The starting design was an 85-residue minibinder that sat against an ASCH domain-containing protein from Bifidobacterium pseudolongum, pairing its second strand with the target's N-terminal strand and resting its first helix alongside.

Target sequence: MRTTIIITAKIQDEFMELILEGRKKHEIREEPFNGAQAIRYVSSRDGRELGVYRIIDTFEIPRSRKESVIGISAIGAQQFHSLFPDRDDDDRQSLWIAQLGAATTVDELLSGK

Starting design: QPLKVAIFIRKSKASDGRDSYAINIYRNNADEAIETLEKIKKSNDPLARKAIEKAIKKLKKGELSFAVILKDGGDSVKVTVKPIN

Predicted complex (target, then binder):
Amino acid sequence: MRTTIIITAKIQDEFMELILEGRKKHEIREEPFNGAQAIRYVSSRDGRELGVYRIIDTFEIPRSRKESVIGISAIGAQQFHSLFPDRDDDDRQSLWIAQLGAATTVDELLSGK
Amino acid sequence: QPLKVAIFIRKSKASDGRDSYAINIYRNNADEAIETLEKIKKSNDPLARKAIEKAIKKLKKGELSFAVILKDGGDSVKVTVKPIN
């Protein structure tokens, strides 16, 4: 087995629908992805597994520049600001963005294809 | 063959009142697990870095099944290491 790092993230069911529809193509987080190859989404409502998606690329921005990524978040400005409110130390904080790729499974990732 | 190793890092932050996330790491053996932990600790907050450092020390002593739990001001980090097939 090659190195496999998977982030498990909670997602609202409605945001998961945007991913399934191809309308949401980026994940935005307040924590680094740490070189993860995939995100394993679980429902924020009941914890059920919703799917595993490959990460194509990641980048980091200062949190003070969060307005620049509202569009690619696909979740609308009101929801975005609710999840990422202004903070006094925004200039010392980051947001991390991952570009989502193809759906996969944990078993495929562990096997190396 | 070497026993495979899974590492689960779970962070919880008091400031937003929710679990923040979990990182699942799968490596072929303890030496590779240590290498990965050394690499990722640098991009983590001080509490998580300290928990990861403690996990590295235990791996270097030959422990393959354990948990490290650190708490500070309502924040918590749990690093779980276990062998897998």

Nothing here was measured at the bench; the structures and the effects on binding all came from computation.

The binder's Ala22, Asn24 and Tyr26 made backbone hydrogen bonds with the target's Thr8, Ile6 and Thr4, in that order. The first helix and the loop after it gathered around target Asn34, while binder Lys11 and Arg18 formed salt bridges with target Glu31 and Glu30. Each mutant was compared with its parent, the best design up to that point.

The first mutant was Tyr26His/Ile40Leu. Besides pairing with target Thr4, Tyr26 had packed against target Leu110, and Ile40 had leaned on target Asn34. The mutant scored below the parent and had no reliable placement on the target. A smaller, more polar ring may have suited the leucine less well, though either mutation could have been responsible.

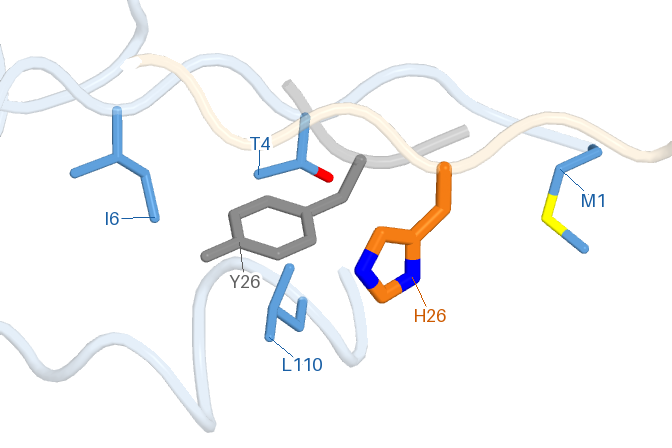
Tyr26His near target Met1, Thr4, Ile6 and Leu110, with the old side chain in gray, the new one in orange and target residues in blue. In every panel, a dashed line is a polar contact in that particular model; the text follows the consensus of the predictions, so the two can differ.

Ile23Val/Ser43Lys changed a strand residue that grazed target Ile5, Ile6, Ile7 and Asn34, and a helix residue that hydrogen-bonded to that asparagine. It was predicted to bind more weakly, and its position was uncertain. Valine has less reach and lysine is a poor stand-in for a short hydroxyl group, but the two effects could not be separated.

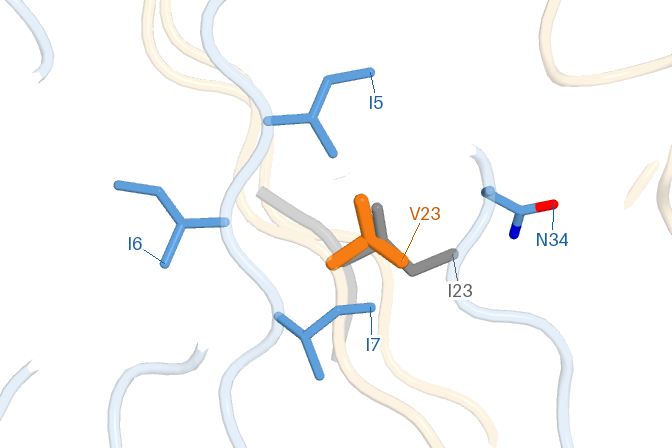
Ile23Val with target Ile5, Ile6, Ile7 and Asn34.

Tyr26Arg replaced only the ring that lay on target Leu110. This was predicted to weaken binding, and no convincing complex emerged. A flexible, charged side chain probably made a poor cover for that hydrophobic surface.

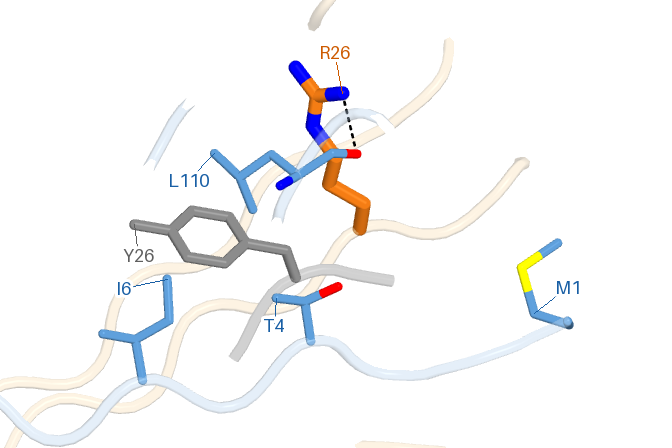
Tyr26Arg with target Met1, Thr4, Ile6 and Leu110.

Ile25Tyr altered a strand residue that had only brushed target Thr4 and Ile5. The mutant scored below the parent, without a dependable docking position. So light a contact explains little, although the isoleucine may have supported the binder's own fold.

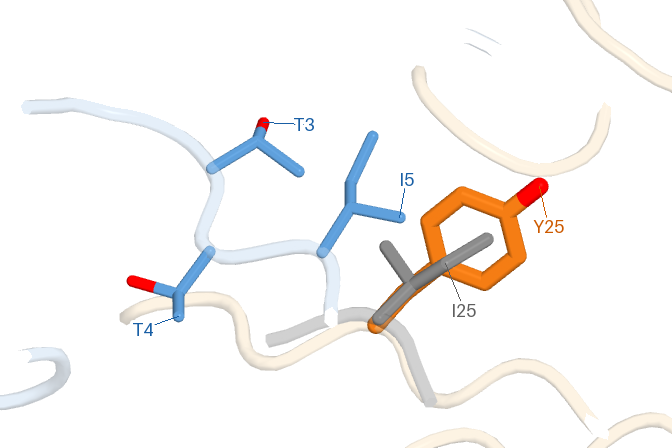
Ile25Tyr with target Thr3, Thr4 and Ile5.

Ala22Thr/Asn24Gln involved two of the paired strand positions. Ala22 had bonded to target Thr8 through its backbone, while Asn24 had paired with and packed on target Ile6 and hydrogen-bonded to Thr8. The double mutant was expected to be a weaker binder and could not be placed with confidence. Branching at 22 or a longer amide at 24 might have disturbed the pairing.

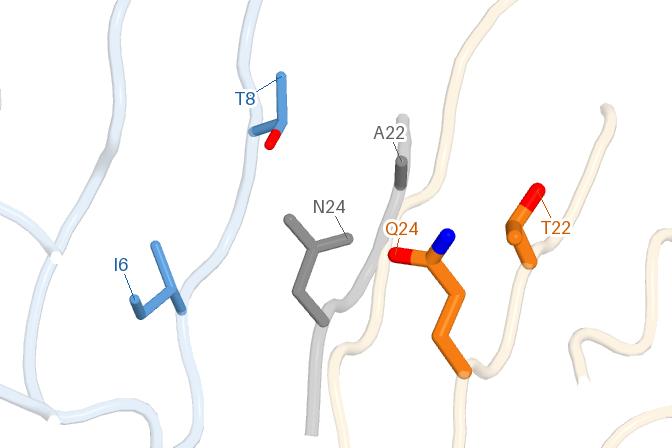
Ala22Thr/Asn24Gln, overlaid on the parent's pose, with target Ile6 and Thr8.

Tyr26Arg/Ile40Val combined the arginine at the target Leu110 contact with a shorter residue where Ile40 had met target Asn34. It was predicted to be harmful, and the binding mode was unresolved. Since the arginine alone had behaved similarly, little could be learned about the valine.

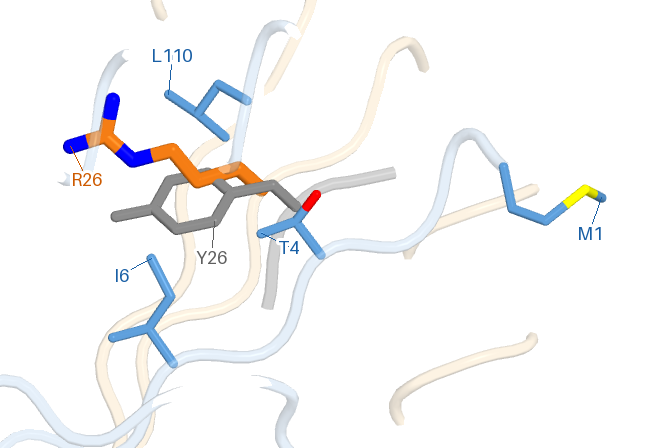
Tyr26Arg with target Met1, Thr4, Ile6 and Leu110.

Ala22Ile enlarged the residue whose backbone paired with target Thr8. It was predicted to bind more weakly, with no trustworthy pose. Branched residues generally suit strands, so the likelier problem was too little room at this site.

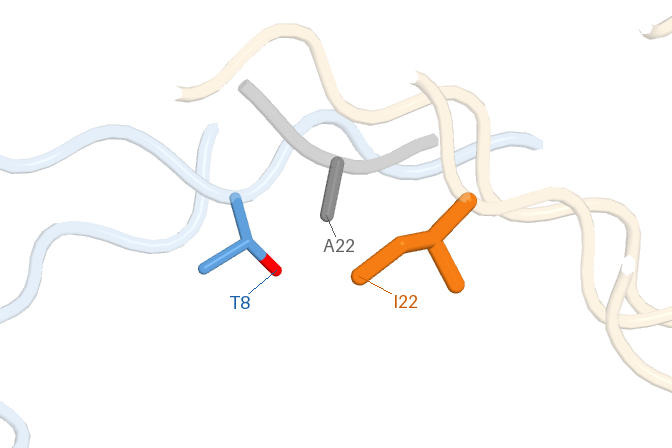
Ala22Ile, overlaid on the parent's pose, with target Thr8.

In Lys13Asn/Ile25Trp, the loop lysine had no lasting target contact, and the isoleucine lay lightly against target Thr4 and Ile5. The pair scored below the parent and left the complex ill-defined. This fitted the idea that position 25 disfavors large rings, though the loop mutation may have contributed.

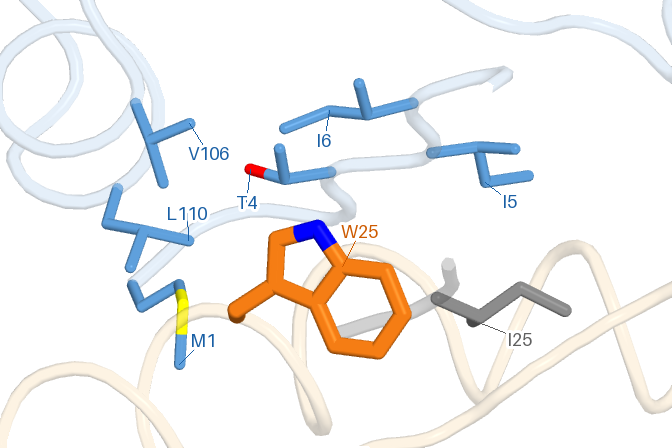
Lys13Asn/Ile25Trp at position 25, overlaid on the parent's pose, with target residues including Thr4, Ile5 and Ile6.

Ile40Phe put an aromatic ring on the helix where isoleucine had packed against target Asn34. The mutation was predicted to weaken binding, and the binder found no clear seat. The rigid ring may have been too bulky between the helix and the target's loop.

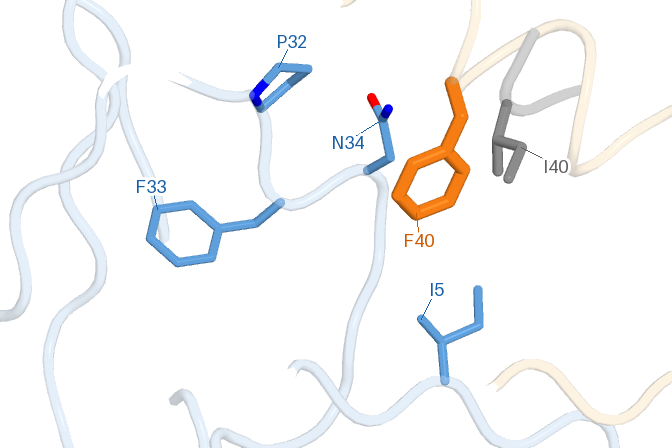
Ile40Phe with target Ile5, Pro32, Phe33 and Asn34.

Ala22Ser/Ala67Ser added hydroxyls opposite target Thr8 and at a third-strand position that had no steady target contact. This mutant was predicted to bind much more tightly and became the parent. Ser22 kept the backbone bond to Thr8, Ser67 still made no steady contact, and binder Asp19 gained a backbone hydrogen bond to target Lys10. A small polar residue plausibly suited the threonine neighbor, but neither serine was tried alone.

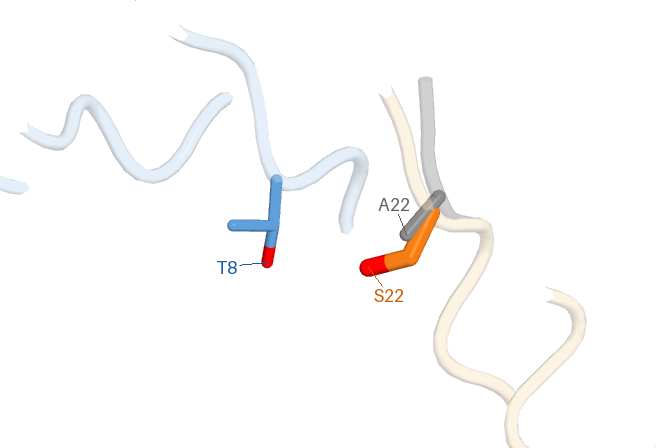
Ala22Ser with target Thr8.

Asn24Leu removed the amide from the residue that lay on target Ile6 and hydrogen-bonded to Thr8. It scored far below the new parent, and its placement was unreliable. Leucine is similar in size but has no side-chain hydrogen bonds to offer, suggesting that polarity mattered here.

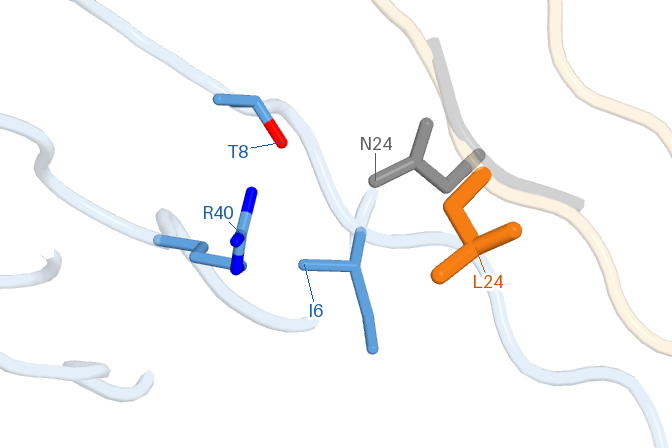
Asn24Leu with target Ile6, Thr8 and Arg40.

Lys82Glu reversed a charge on the fourth strand, where the lysine had no persistent contact with the target. The mutant was expected to be a much weaker binder and yielded no credible pose. The interface contacts did not account for this.

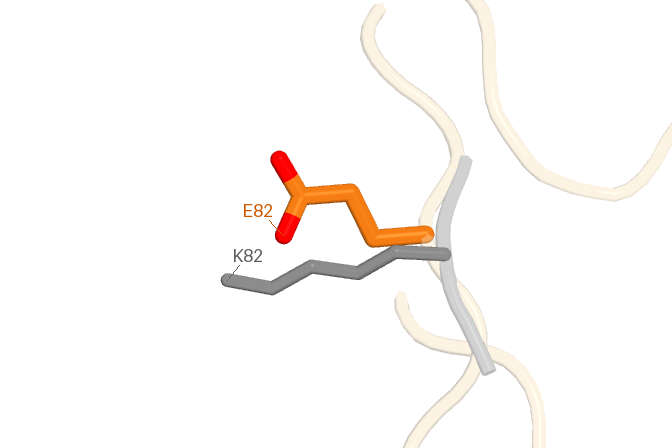
Lys82Glu, with no target residue near enough to draw.

Ala6Glu/Ala14Gly changed a first-strand residue and a loop residue, neither in steady contact with the target. It was predicted to strengthen binding greatly and was carried forward. The new residues made no steady contacts either. However, binder Asp19 traded its backbone bond to target Lys10 for a salt bridge, Asn24 gained a hydrogen bond to the backbone of target Ile6, and Tyr26 picked up target Met1, while Tyr21 lost its packing on target Arg29. The effect was presumably indirect, perhaps through a freer loop, and could not be assigned to one mutation.

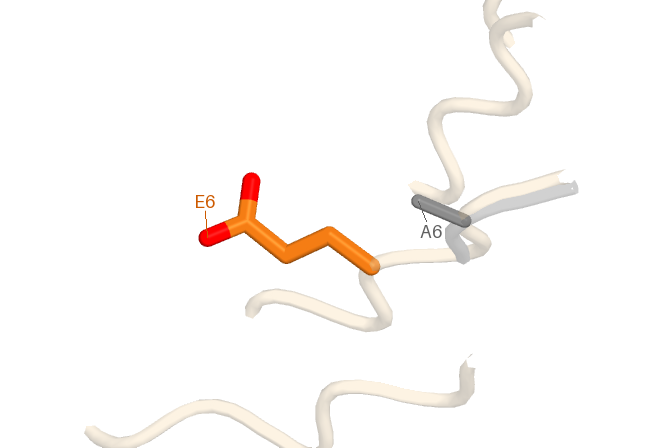
Ala6Glu, with the parent overlaid on the new pose and no target residue near enough to draw.

Asn24Leu/Asn44Leu replaced two amides, the first bonded to target Ile6 and Thr8 and the second to target Asn34. The mutant was predicted to bind far more weakly. The binder shifted, and neither leucine held a steady contact. Losing the Asn24 bonds may have been enough, given the earlier single mutant.

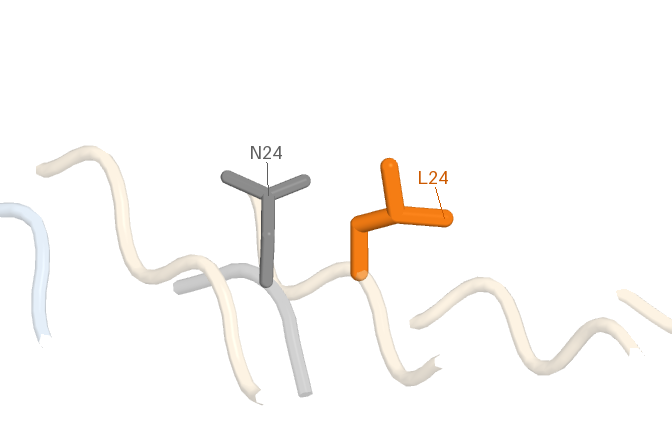
Asn24Leu, with the parent overlaid on the new pose and no target residue near enough to draw.

Tyr21Arg put a positive charge in place of a ring that packed on target Glu31. It scored far below the parent. Arg21 did keep that packing and added a salt bridge to Glu31, but binder Arg18 ended up near the like-charged target Arg29, and Asn24 stopped packing on target Ile6. Those costs apparently outweighed the new ion pair.

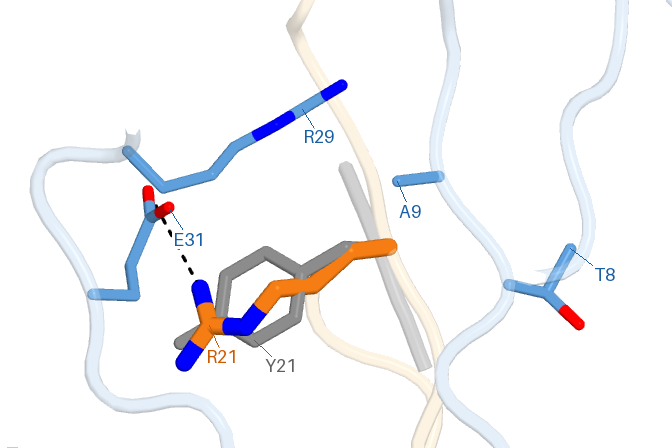
Tyr21Arg with target Thr8, Ala9, Arg29 and Glu31.

Ile23Leu/Ile25Gln exchanged one isoleucine that by now packed on target Ile7 and another that skimmed target Thr4 and Ile5. It was predicted to be very harmful, and no well-defined complex formed. Giving up two beta-branched residues may have loosened the pairing strand.

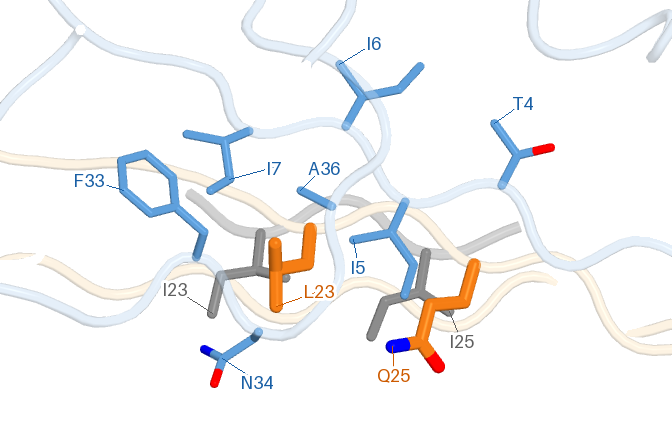
Ile23Leu/Ile25Gln with target residues including Thr4, Ile5, Ile6 and Ile7.

Arg27Ala cut back a long side chain that packed on target Thr3. The mutant was predicted to bind more tightly and became the next parent. Ala27 only grazed target Met1, but binder Glu32 now hydrogen-bonded to Thr3 and Arg18 formed a salt bridge with target Glu27, while Tyr26 lost its packing on target Thr4. Removing the arginine may have opened the glutamate's way to Thr3.

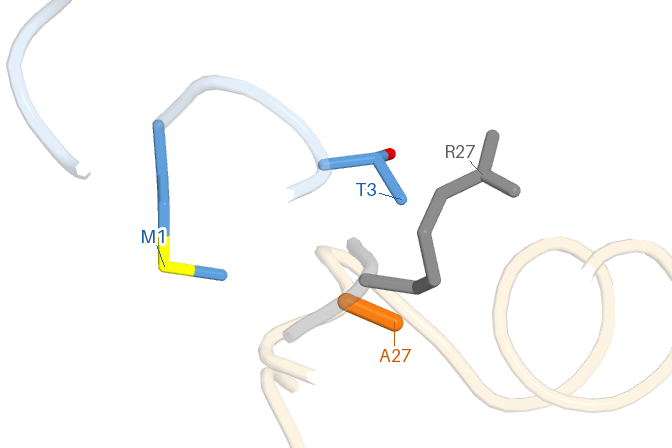
Arg27Ala with target Met1 and Thr3.

Gly17Ala added a methyl group to a loop residue that just reached target Lys10. It scored about level with the parent and was not kept. Ala17 lightly touched target Lys10, Gln12 and Ser44. Binder Asp16 gained a backbone bond to Lys10, and Arg18 and Thr36 packed on target Phe84 and Thr3, respectively. Against that, the Arg18 bridge to Glu27 and a bond from binder Ser20 to Lys10 were lost, so the changes seemed to cancel.

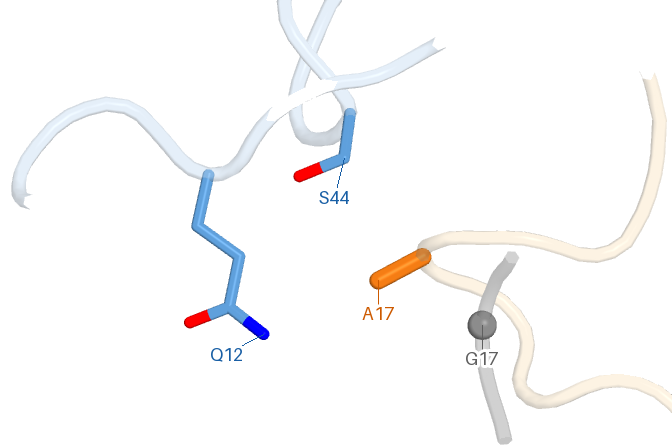
Gly17Ala with target Gln12 and Ser44.

Ser22His/Ile23Leu altered the neighbors that paired with target Thr8 and packed on target Ile7. The mutant was expected to be a far weaker binder. His22 kept the backbone bond and packed on Thr8, and Leu23 reached both Ile5 and Ile7, but the pose moved. Binder Ser20 and Tyr21 found new hydrogen bonds to target Arg29, Pro32 and Asn34, while both Asp19 and Ser20 let go of Lys10 and Arg18 lost Glu27. The extra local packing probably came at the expense of those polar anchors.

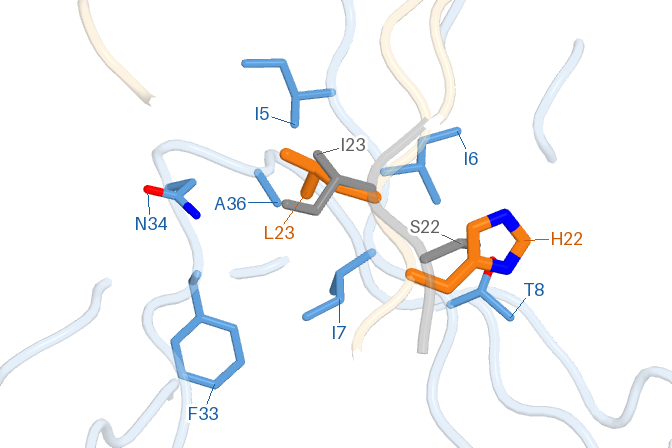
Ser22His/Ile23Leu with target residues including Ile5, Ile7 and Thr8.

The best design overall was therefore Ala6Glu/Ala14Gly/Ala22Ser/Arg27Ala/Ala67Ser, which had a confidently modelled interface and was predicted to bind far more tightly than the starting design.

Its sequence was: QPLKVEIFIRKSKGSDGRDSYSINIYANNADEAIETLEKIKKSNDPLARKAIEKAIKKLKKGELSFSVILKDGGDSVKVTVKPIN

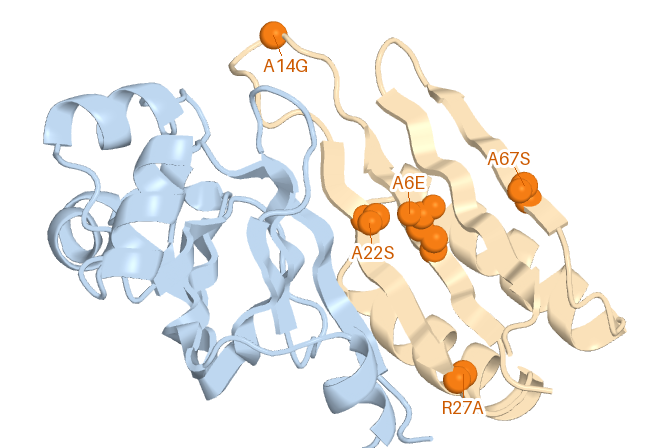
The whole final complex, with the target in pale blue, the binder in pale orange and the side chains that differ from the start as orange spheres.

For this target, the predictions favored a binder strand paired with Thr4, Ile6 and Thr8. Along that strand they preferred a small residue at 22, a hydrogen-bonding asparagine at 24, and a tyrosine at 26 covering target Ile6, Val106 and Leu110. The best design also kept Tyr21 on target Glu31, Ile23 on target Ile7, and isoleucine at 25. Polar contacts held both ends: binder Arg18 met target Glu27, and Asp19 and Ser20 met target Lys10, while Asn28 and Glu32, near a short residue at 27, bonded to target Met1 and Thr3. Beside the strand, binder Thr36 rested on target Ile5, and Ile40, Ser43 and Asn44 surrounded target Asn34.

The predictions disfavored bulk at 22, aromatic rings at 25 or 40, leucine at 24 and arginine at 21 or 26. Positions off the interface could not be treated as free, since mutations there were predicted to move binding sharply in both directions.